# Tuning a nanobody against a DUF1858 protein

The target is a DUF1858 domain-containing protein from Thermotogota, or possibly one domain of it.

Target sequence: MRKVIEKIREDTTLKEIMEAHERLERALRKYGFDTCCAKMESLKDACKKKGLDVEKVLEDLNRIVEEINEEERIIREIESQFL

Starting nanobody, numbered sequentially along the chain: QVQLQESGGGLVQAGGSLTLSCAVSGLTSSNYIDGWFRQAPGKEREFVAAIFLRGRSTYYTDSVKGRFTISRDNAKNTVFLQMNSLKPEDTAVYYCAAITYGRSRSGGSYVLTFYWGQGTQVTVSS

Here is the predicted structure of the unmutated complex.
Amino acid sequence: MRKVIEKIREDTTLKEIMEAHERLERALRKYGFDTCCAKMESLKDACKKKGLDVEKVLEDLNRIVEEINEEERIIREIESQFL
Amino acid sequence: QVQLQESGGGLVQAGGSLTLSCAVSGLTSSNYIDGWFRQAPGKEREFVAAIFLRGRSTYYTDSVKGRFTISRDNAKNTVFLQMNSLKPEDTAVYYCAAITYGRSRSGGSYVLTFYWGQGTQVTVSS
Repeated sequence: MRKVIEKIREDTTLKEIMEAHERLERALRKYGFDTCCAKMESLKDACKKKGLDVEKVLEDLNRIVEEINEEERIIREIESQFL
Repeated sequence: QVQLQESGGGLVQAGGSLTLSCAVSGLTSSNYIDGWFRQAPGKEREFVAAIFLRGRSTYYTDSVKGRFTISRDNAKNTVFLQMNSLKPEDTAVYYCAAITYGRSRSGGSYVLTFYWGQGTQVTVSS
């Protein structure tokens, strides 16, 4: 069963984000977040350390979440037509 | 117009490998899916694998996970299916597809448009 990824919040940890999907892990690395040694930090705290606007980061990450969930729905539709 | 041309099929012994290729031309949409489907004799066409142009996400039917890999060369507009550890039950005509998608007006489902290649035979002997 394909898992629907929940909306990311400012209190979501880096660990939760990166473990949800590899595209989200890549996005965190693109921002330069420490996914190795500080992954238990909330997104808000990680953004504060980097001087990043957490609201802009949330928007970008949640756009990716929406894309992933949409892709899963499309694949399910394709599979349903070719049982 | 949209054209898809498969190549790479053939006869191979069980446990062997083949790489299928599909050249895609004439498609102007920036949001579409490249897919591989197969049809064994007397059976319906089934989904095998897909790759989304955006995001490069890949999807596989359960029977091929870990054995097949879909990939794309964007510069050549070519999609590939690497088939490893082939089994006799993989014997089929393999079809490349390009799939465009949009939401229905009600928003409850997707409207899919398929552009098909002509197919390439893969035969796996025991």

Every structure and binding effect here is a computer prediction, not a measurement.

## 1. A50G, Y59Q, Y110K, L112Q

Predicted affinity after A50G and Y59Q in the binder's CDR2, with Y110K and L112Q in CDR3, is sharply reduced. Tyr59 hydrogen-bonds to the target's Glu71 and rests against Glu71, Glu72 and Ile75. Glutamine keeps the Ile75 contact and bonds to Glu72 instead.

Lys110 gives up tyrosine's hold on target Glu70, Arg73 and Ile74, while Gln112 and Gly50 make no lasting contact. The pose shifts, and binder Ser109 reaches Glu70 and Ile74. Losing so much nonpolar surface probably outweighs that gain. The starting design remains the current lead.

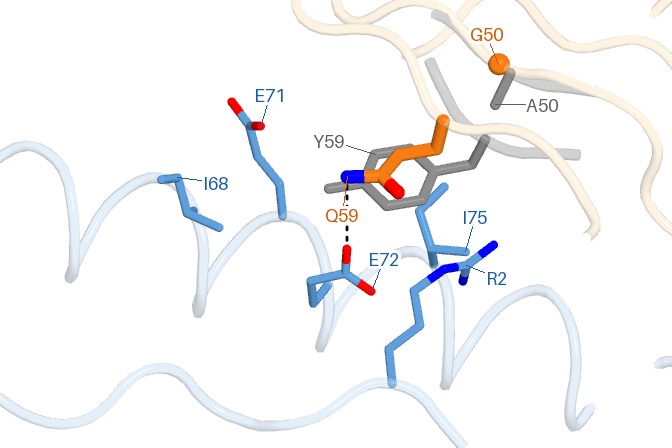
Y59Q and A50G near target Glu71, Glu72 and Ile75, with old side chains in gray, new ones in orange and target residues in blue. In every panel, a dashed line is a polar contact in that particular model; the discussion ignores those that don't recur across predictions.

## 2. I33Y, S57E, Y101G, L112P

In the I33Y, S57E, Y101G and L112P variant, the binder's modelled hold is far weaker. No reliable pose emerges, so only the old contacts offer clues.

Glycine removes the ring that covers target Ile74, and proline replaces the leucine lying against Glu77 and Ile78. Ser57 bonds to the target's Glu71, which might repel a glutamate, and tyrosine could crowd CDR1 position 33. The edits are dropped.

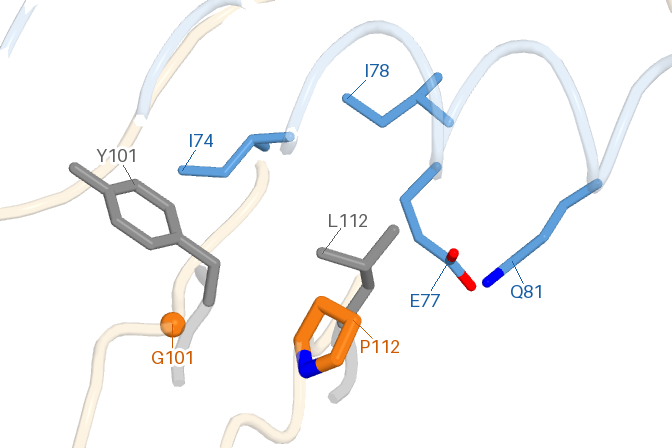
L112P and Y101G laid onto the earlier design's pose, beside target Ile74, Glu77 and Ile78.

## 3. F52L, Y101D, Y110V, L112R

On this prediction, F52L, Y101D, Y110V and L112R would make binding weaker. In CDR2, Phe52 spans the target's Glu71, Ile74 and Ile75, but leucine misses Ile74. Asp101 and Val110 lose steady contact altogether.

Three aromatic rings thus leave Ile74 at once. Arg112 does lean on Ile74 and Ile78, but its flexible chain seems a poor substitute. The current lead stays.

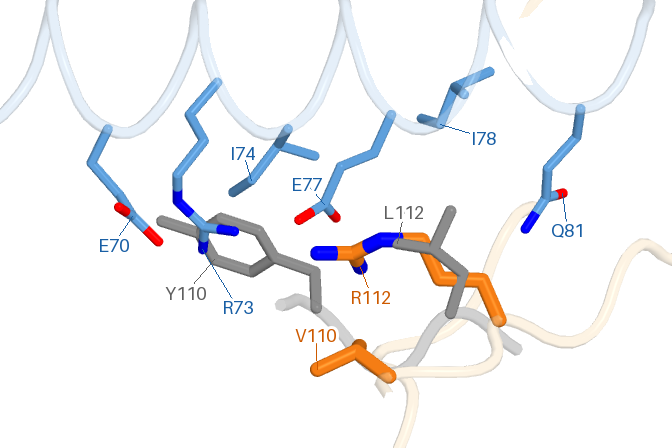
L112R and Y110V with target Glu70, Ile74, Glu77 and Ile78.

## 4. I33V, F52K, G55N, S57P

Computed affinity after I33V, F52K, G55N and S57P is reduced. Lys52 keeps only the target's Glu71, abandoning both isoleucines, and Pro57 cannot donate serine's hydrogen bond. Binder Tyr59 also stops stacking against Glu71 and Glu72.

Val33 settles onto target Ile78, while Asn55 only brushes the surface. Even on this acidic helix, a positive charge apparently cannot replace nonpolar coverage. Nothing is kept.

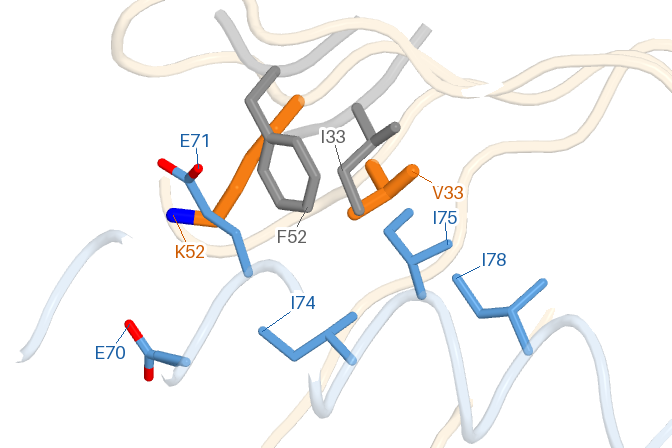
F52K and I33V beside target Glu71, Ile74, Ile75 and Ile78.

## 5. F52V, G55L, Y110F, F114I

With F52V, G55L, Y110F and F114I, the binder's predicted grip is weaker. Valine at 52 also falls short of target Ile74 and Ile75. Phe110 keeps tyrosine's packing but, lacking the hydroxyl, loses the hydrogen bond to Glu70.

Leu55 adds contact with the target's Arg23 and Glu71, and Ile114 still meets Phe82. The losses at 52 and 110 are the likelier causes, and the current lead stands.

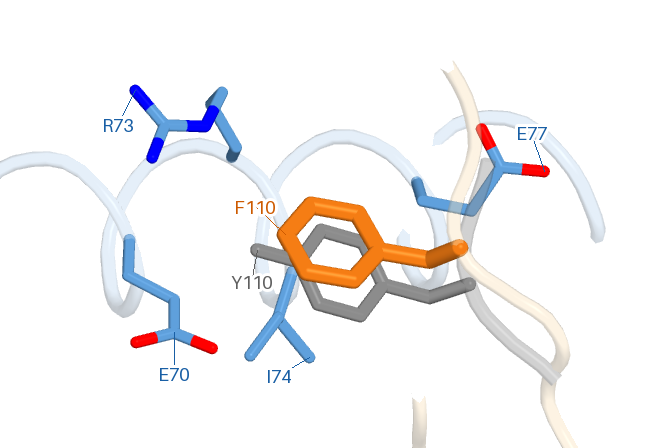
Y110F among target Glu70, Arg73, Ile74 and Glu77.

## 6. G55S, S57G, R105P, Y110H

G55S, S57G, R105P and Y110H together are expected to make binding stronger. Where Gly55 only grazed the target, serine hydrogen-bonds to Arg23 and Glu71 and touches Glu67. Its hydroxyl can both donate and accept, which suits those opposite charges and may cover for the Glu71 bond lost with Ser57.

His110 leaves target Arg73 but keeps Ile74, bonds to both Glu70 and Glu77, and adds a backbone hydrogen bond with Glu77. Pro105 makes no steady contact. Elsewhere, binder Tyr59 gains a bond to Arg23 and Phe114 reaches Gln81.

The richer polar network plausibly explains the gain, though no edit is tested alone. All four carry forward in the new current lead.

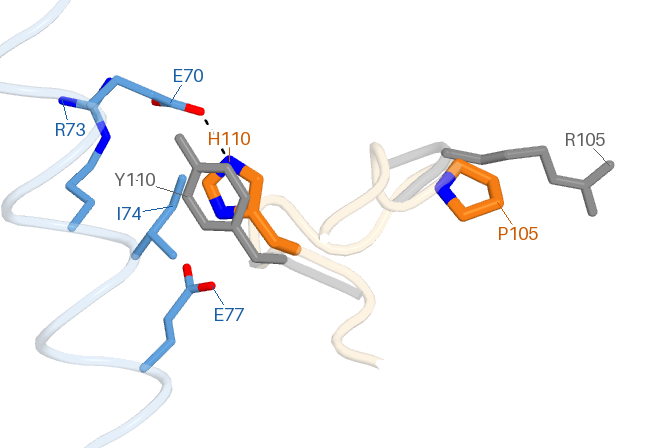
Y110H and R105P with target Glu70, Arg73, Ile74 and Glu77.

## 7. F52I, Y59R, I99T, Y101F

Predicted affinity after F52I, Y59R, I99T and Y101F falls steeply, and the complex has no dependable pose. The edits remove both CDR2 rings that cover target Ile75. Arginine at 59 might also be repelled by Arg23, tyrosine's bonding partner.

In CDR3, Thr99 puts a polar group where isoleucine met the target's Ile78, while Phe101 is a conservative swap. The current lead is retained.

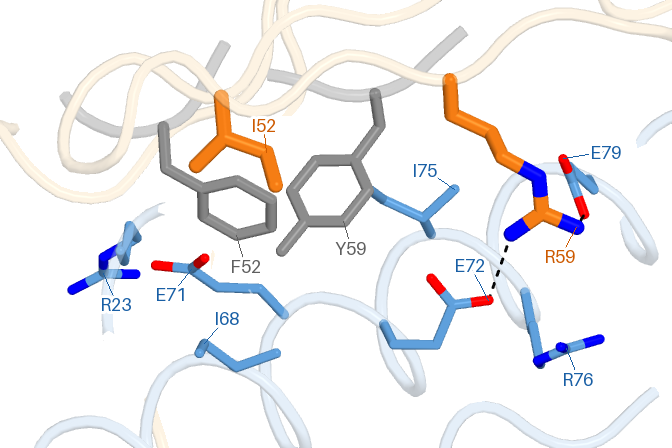
Y59R and F52I near target Arg23, Glu71, Glu72 and Ile75.

## 8. S55I, Y59I, S109R, L112Y

In the S55I, Y59I, S109R and L112Y variant, the computed hold is much weaker, with no trustworthy placement on the target. Ser55 and Tyr59 each bond to target Arg23 and Glu71, and an isoleucine side chain can bond to neither.

Arg109 and Tyr112 also add bulk near the target's Glu77, though their effect cannot be read without a pose. The variant is set aside.

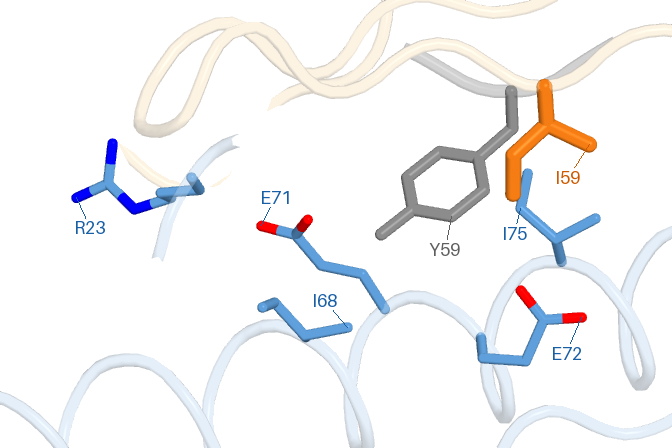
Y59I facing target Arg23, Glu71, Glu72 and Ile75.

## 9. I33V, F52M, G57R, Y59V

By this prediction, I33V, F52M, G57R and Y59V would weaken binding greatly. Val59 retains only target Ile75 and forfeits both hydrogen bonds, while Met52 misses Ile74. The binder's framework loosens too, with Phe37 leaving Ile78 and Phe47 leaving Ile75.

Arg57 forms a salt bridge with the target's Glu72 and touches Ile75, but sits near the like-charged Arg2. Neither that bridge nor Val33's contact with Ile78 appears to repay the losses, so the current lead holds.

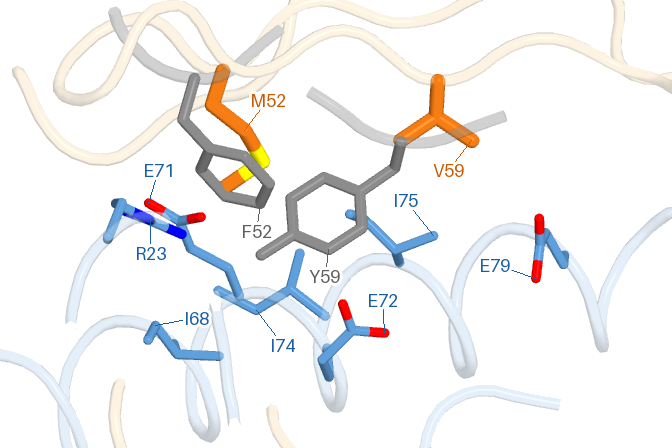
Y59V and F52M with target Arg23, Glu71, Ile74 and Ile75.

## 10. F52Y, S55H, Y59Q, S109K

Modelled affinity after F52Y, S55H, Y59Q and S109K is greatly reduced, and no convincing pose is found. Three edits alter the CDR2 residues gathered around target Glu71.

Histidine may be too large for serine's place, glutamine lacks tyrosine's flat face, and Tyr52 brings a hydroxyl toward a partly nonpolar patch. Lys109 replaces a serine that only skims the target's Glu77. None is adopted.

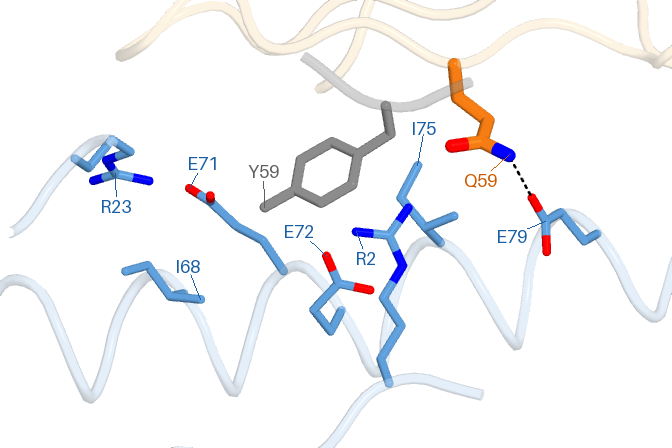
Y59Q near target Arg23, Glu71, Glu72 and Ile75.

## 11. Y59H, S109F, L112W, F114M

With Y59H, S109F, L112W and F114M, the binder's expected hold is weaker. His59 imitates tyrosine well, keeping its packing and bonding to target Glu71 and Glu72, but loses Arg23. Phe109 adds contact with Glu70 and Ile74.

However, Trp112 fails to take over leucine's seat on the target's Glu77 and Ile78, and Met114 lets go of Gln81. Framework Phe37 and Arg45 both come off target Phe82, suggesting a poorer fit at that end of the helix. The current lead is unchanged.

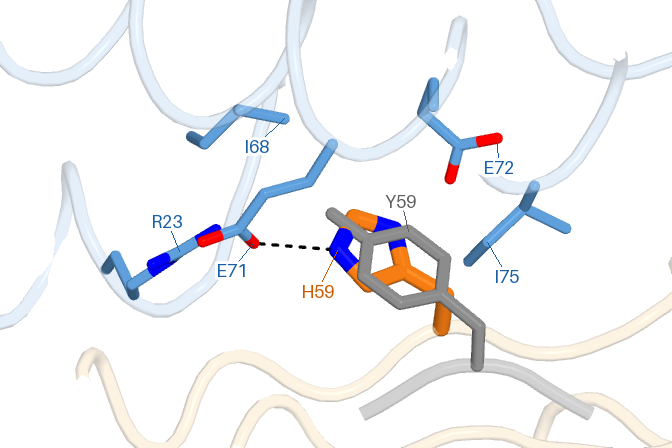
Y59H beside target Arg23, Glu71, Glu72 and Ile75.

## 12. I33L, I99V, G102R, G107T

According to the prediction, I33L, I99V, G102R and G107T would strengthen binding. Ile33 only grazed the target, whereas leucine, which branches farther from the backbone, sits against Ile78. The shorter Val99 eases away from that same residue.

Arg102 and Thr107 make no lasting target contact, although replacing two glycines could stiffen CDR3. The contacts alone do not clearly explain the gain. All four edits join the current lead.

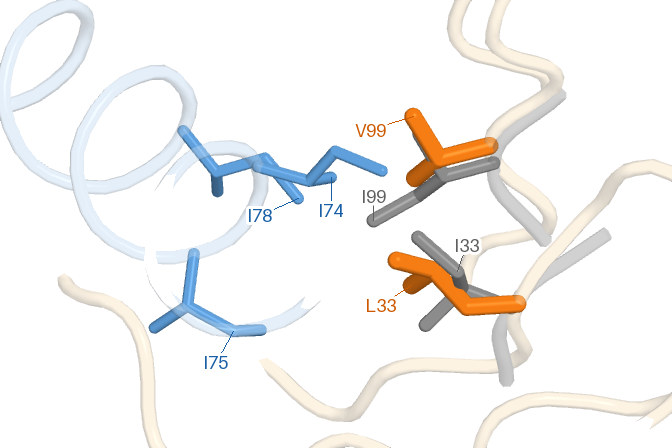
I33L and I99V around target Ile74, Ile75 and Ile78.

## 13. N31D, T100V, S104R, V111D

Predicted affinity after N31D, T100V, S104R and V111D is essentially unchanged. None of these CDR1 and CDR3 positions holds the target before or after, which probably explains why new charges are tolerated.

Binder Val99 moves onto target Ile78 without an evident benefit. The edits are not carried forward.

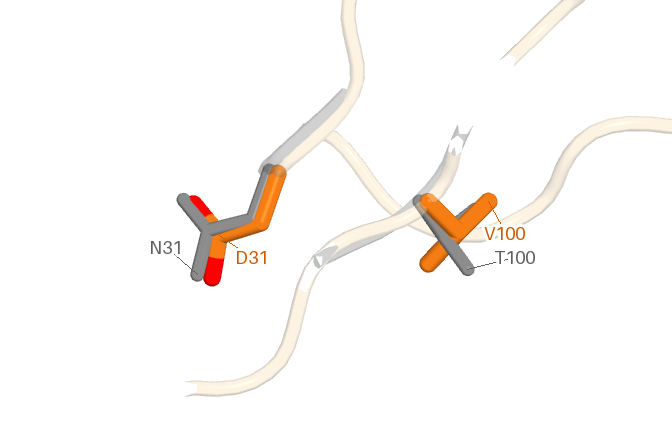
N31D and T100V, with no target residue close enough to draw.

## 14. L33N, F52Y, Y101L, F114Q

In the L33N, F52Y, Y101L and F114Q variant, the modelled grip is far weaker. Asn33 loses target Ile78, and Leu101 loses Ile74. Tyr52 bonds to the backbone of Glu71 but leaves Ile74 and Ile75, while Gln114 trades its packing on Ile78, Gln81 and Phe82 for a hydrogen bond to Gln81.

Binder His110 also loses its bond to Glu70. Despite some new packing by Ala50, Val99 and Trp116, hydrogen bonds seem a bad exchange for this nonpolar contact. The current lead stays.

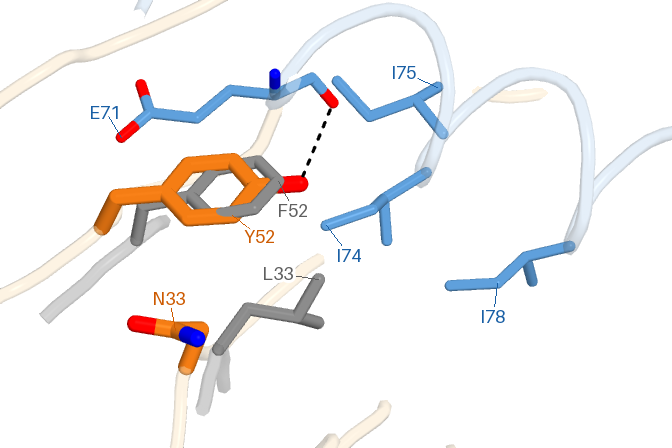
F52Y and L33N with target Glu71, Ile74, Ile75 and Ile78.

## 15. Y32S, R56G, G108L, V111D

On this prediction, Y32S, R56G, G108L and V111D would leave binding about the same. Binder positions 32, 56 and 111 have no steady contact with either side chain.

Leu108 rests on the target's Arg73, which glycine only brushed, but this peripheral contact seems to add little. The edits are left behind.

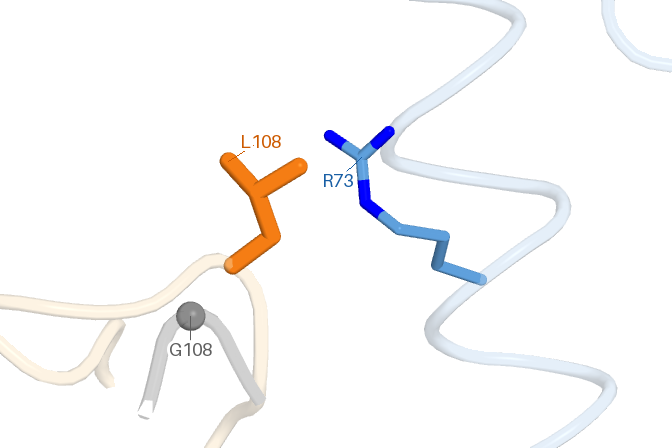
G108L next to target Arg73.

## 16. A50V, S55R, Y59Q, L112N

Computed affinity after A50V, S55R, Y59Q and L112N drops sharply, leaving no reliable pose. Arg55 would put a long, positive side chain where serine bonds to target Arg23, and Gln59 removes the ring over Ile75.

Asn112 replaces a nonpolar partner of the target's Ile78, and valine may crowd position 50. The variant is discarded.

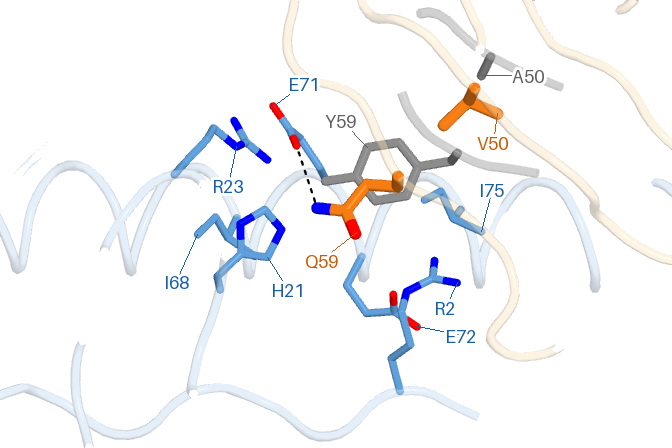
Y59Q and A50V near target Arg23, Glu71, Glu72 and Ile75.

## What this target wants from a binder

The best design is variant 12, which carries I33L, G55S, S57G, I99V, G102R, R105P, G107T and Y110H. It has a confidently modelled interface and is predicted to bind far better than the start.

Final sequence: QVQLQESGGGLVQAGGSLTLSCAVSGLTSSNYLDGWFRQAPGKEREFVAAIFLRSRGTYYTDSVKGRFTISRDNAKNTVFLQMNSLKPEDTAVYYCAAVTYRRSPSTGSHVLTFYWGQGTQVTVSS

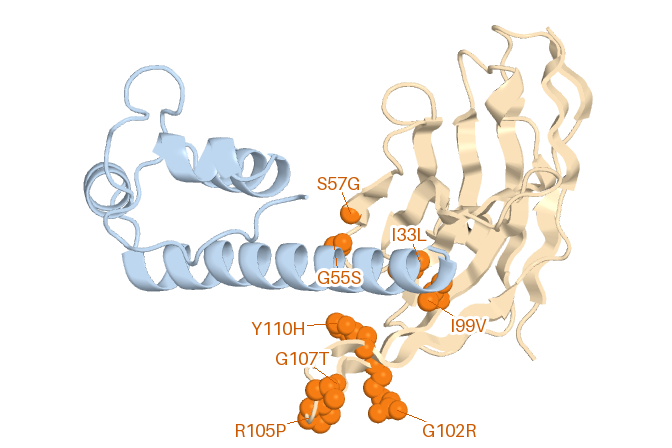
The final complex, with the target in pale blue, the binder in pale orange and side chains that differ from the start as orange spheres.

The predictions favor covering the target's helical stripe of Ile74, Ile75, Ile78 and Phe82 with nonpolar side chains. Binder Phe52 and Tyr101 meet Ile74, while Phe52, Tyr59 and Phe47 meet Ile75. Leu33, Leu112, Phe114 and Phe37 surround Ile78, and the last two join Arg45 and Trp116 at Phe82.

Along the charged edges, they favor neutral hydrogen-bonding groups: Ser55 and Tyr59 for target Arg23 and Glu71, and His110 for Glu70 and Glu77. Binder positions such as 31, 32, 104 and 111 appear tolerant.

They argue against shrinking the aromatic rings, putting polar or charged groups on the stripe, or enlarging Ser55. Every variant that replaces Phe52, Tyr59, Tyr101, Leu112 or Phe114 is predicted to bind less well. Because edits always come in groups, these preferences remain inferences from the overall pattern.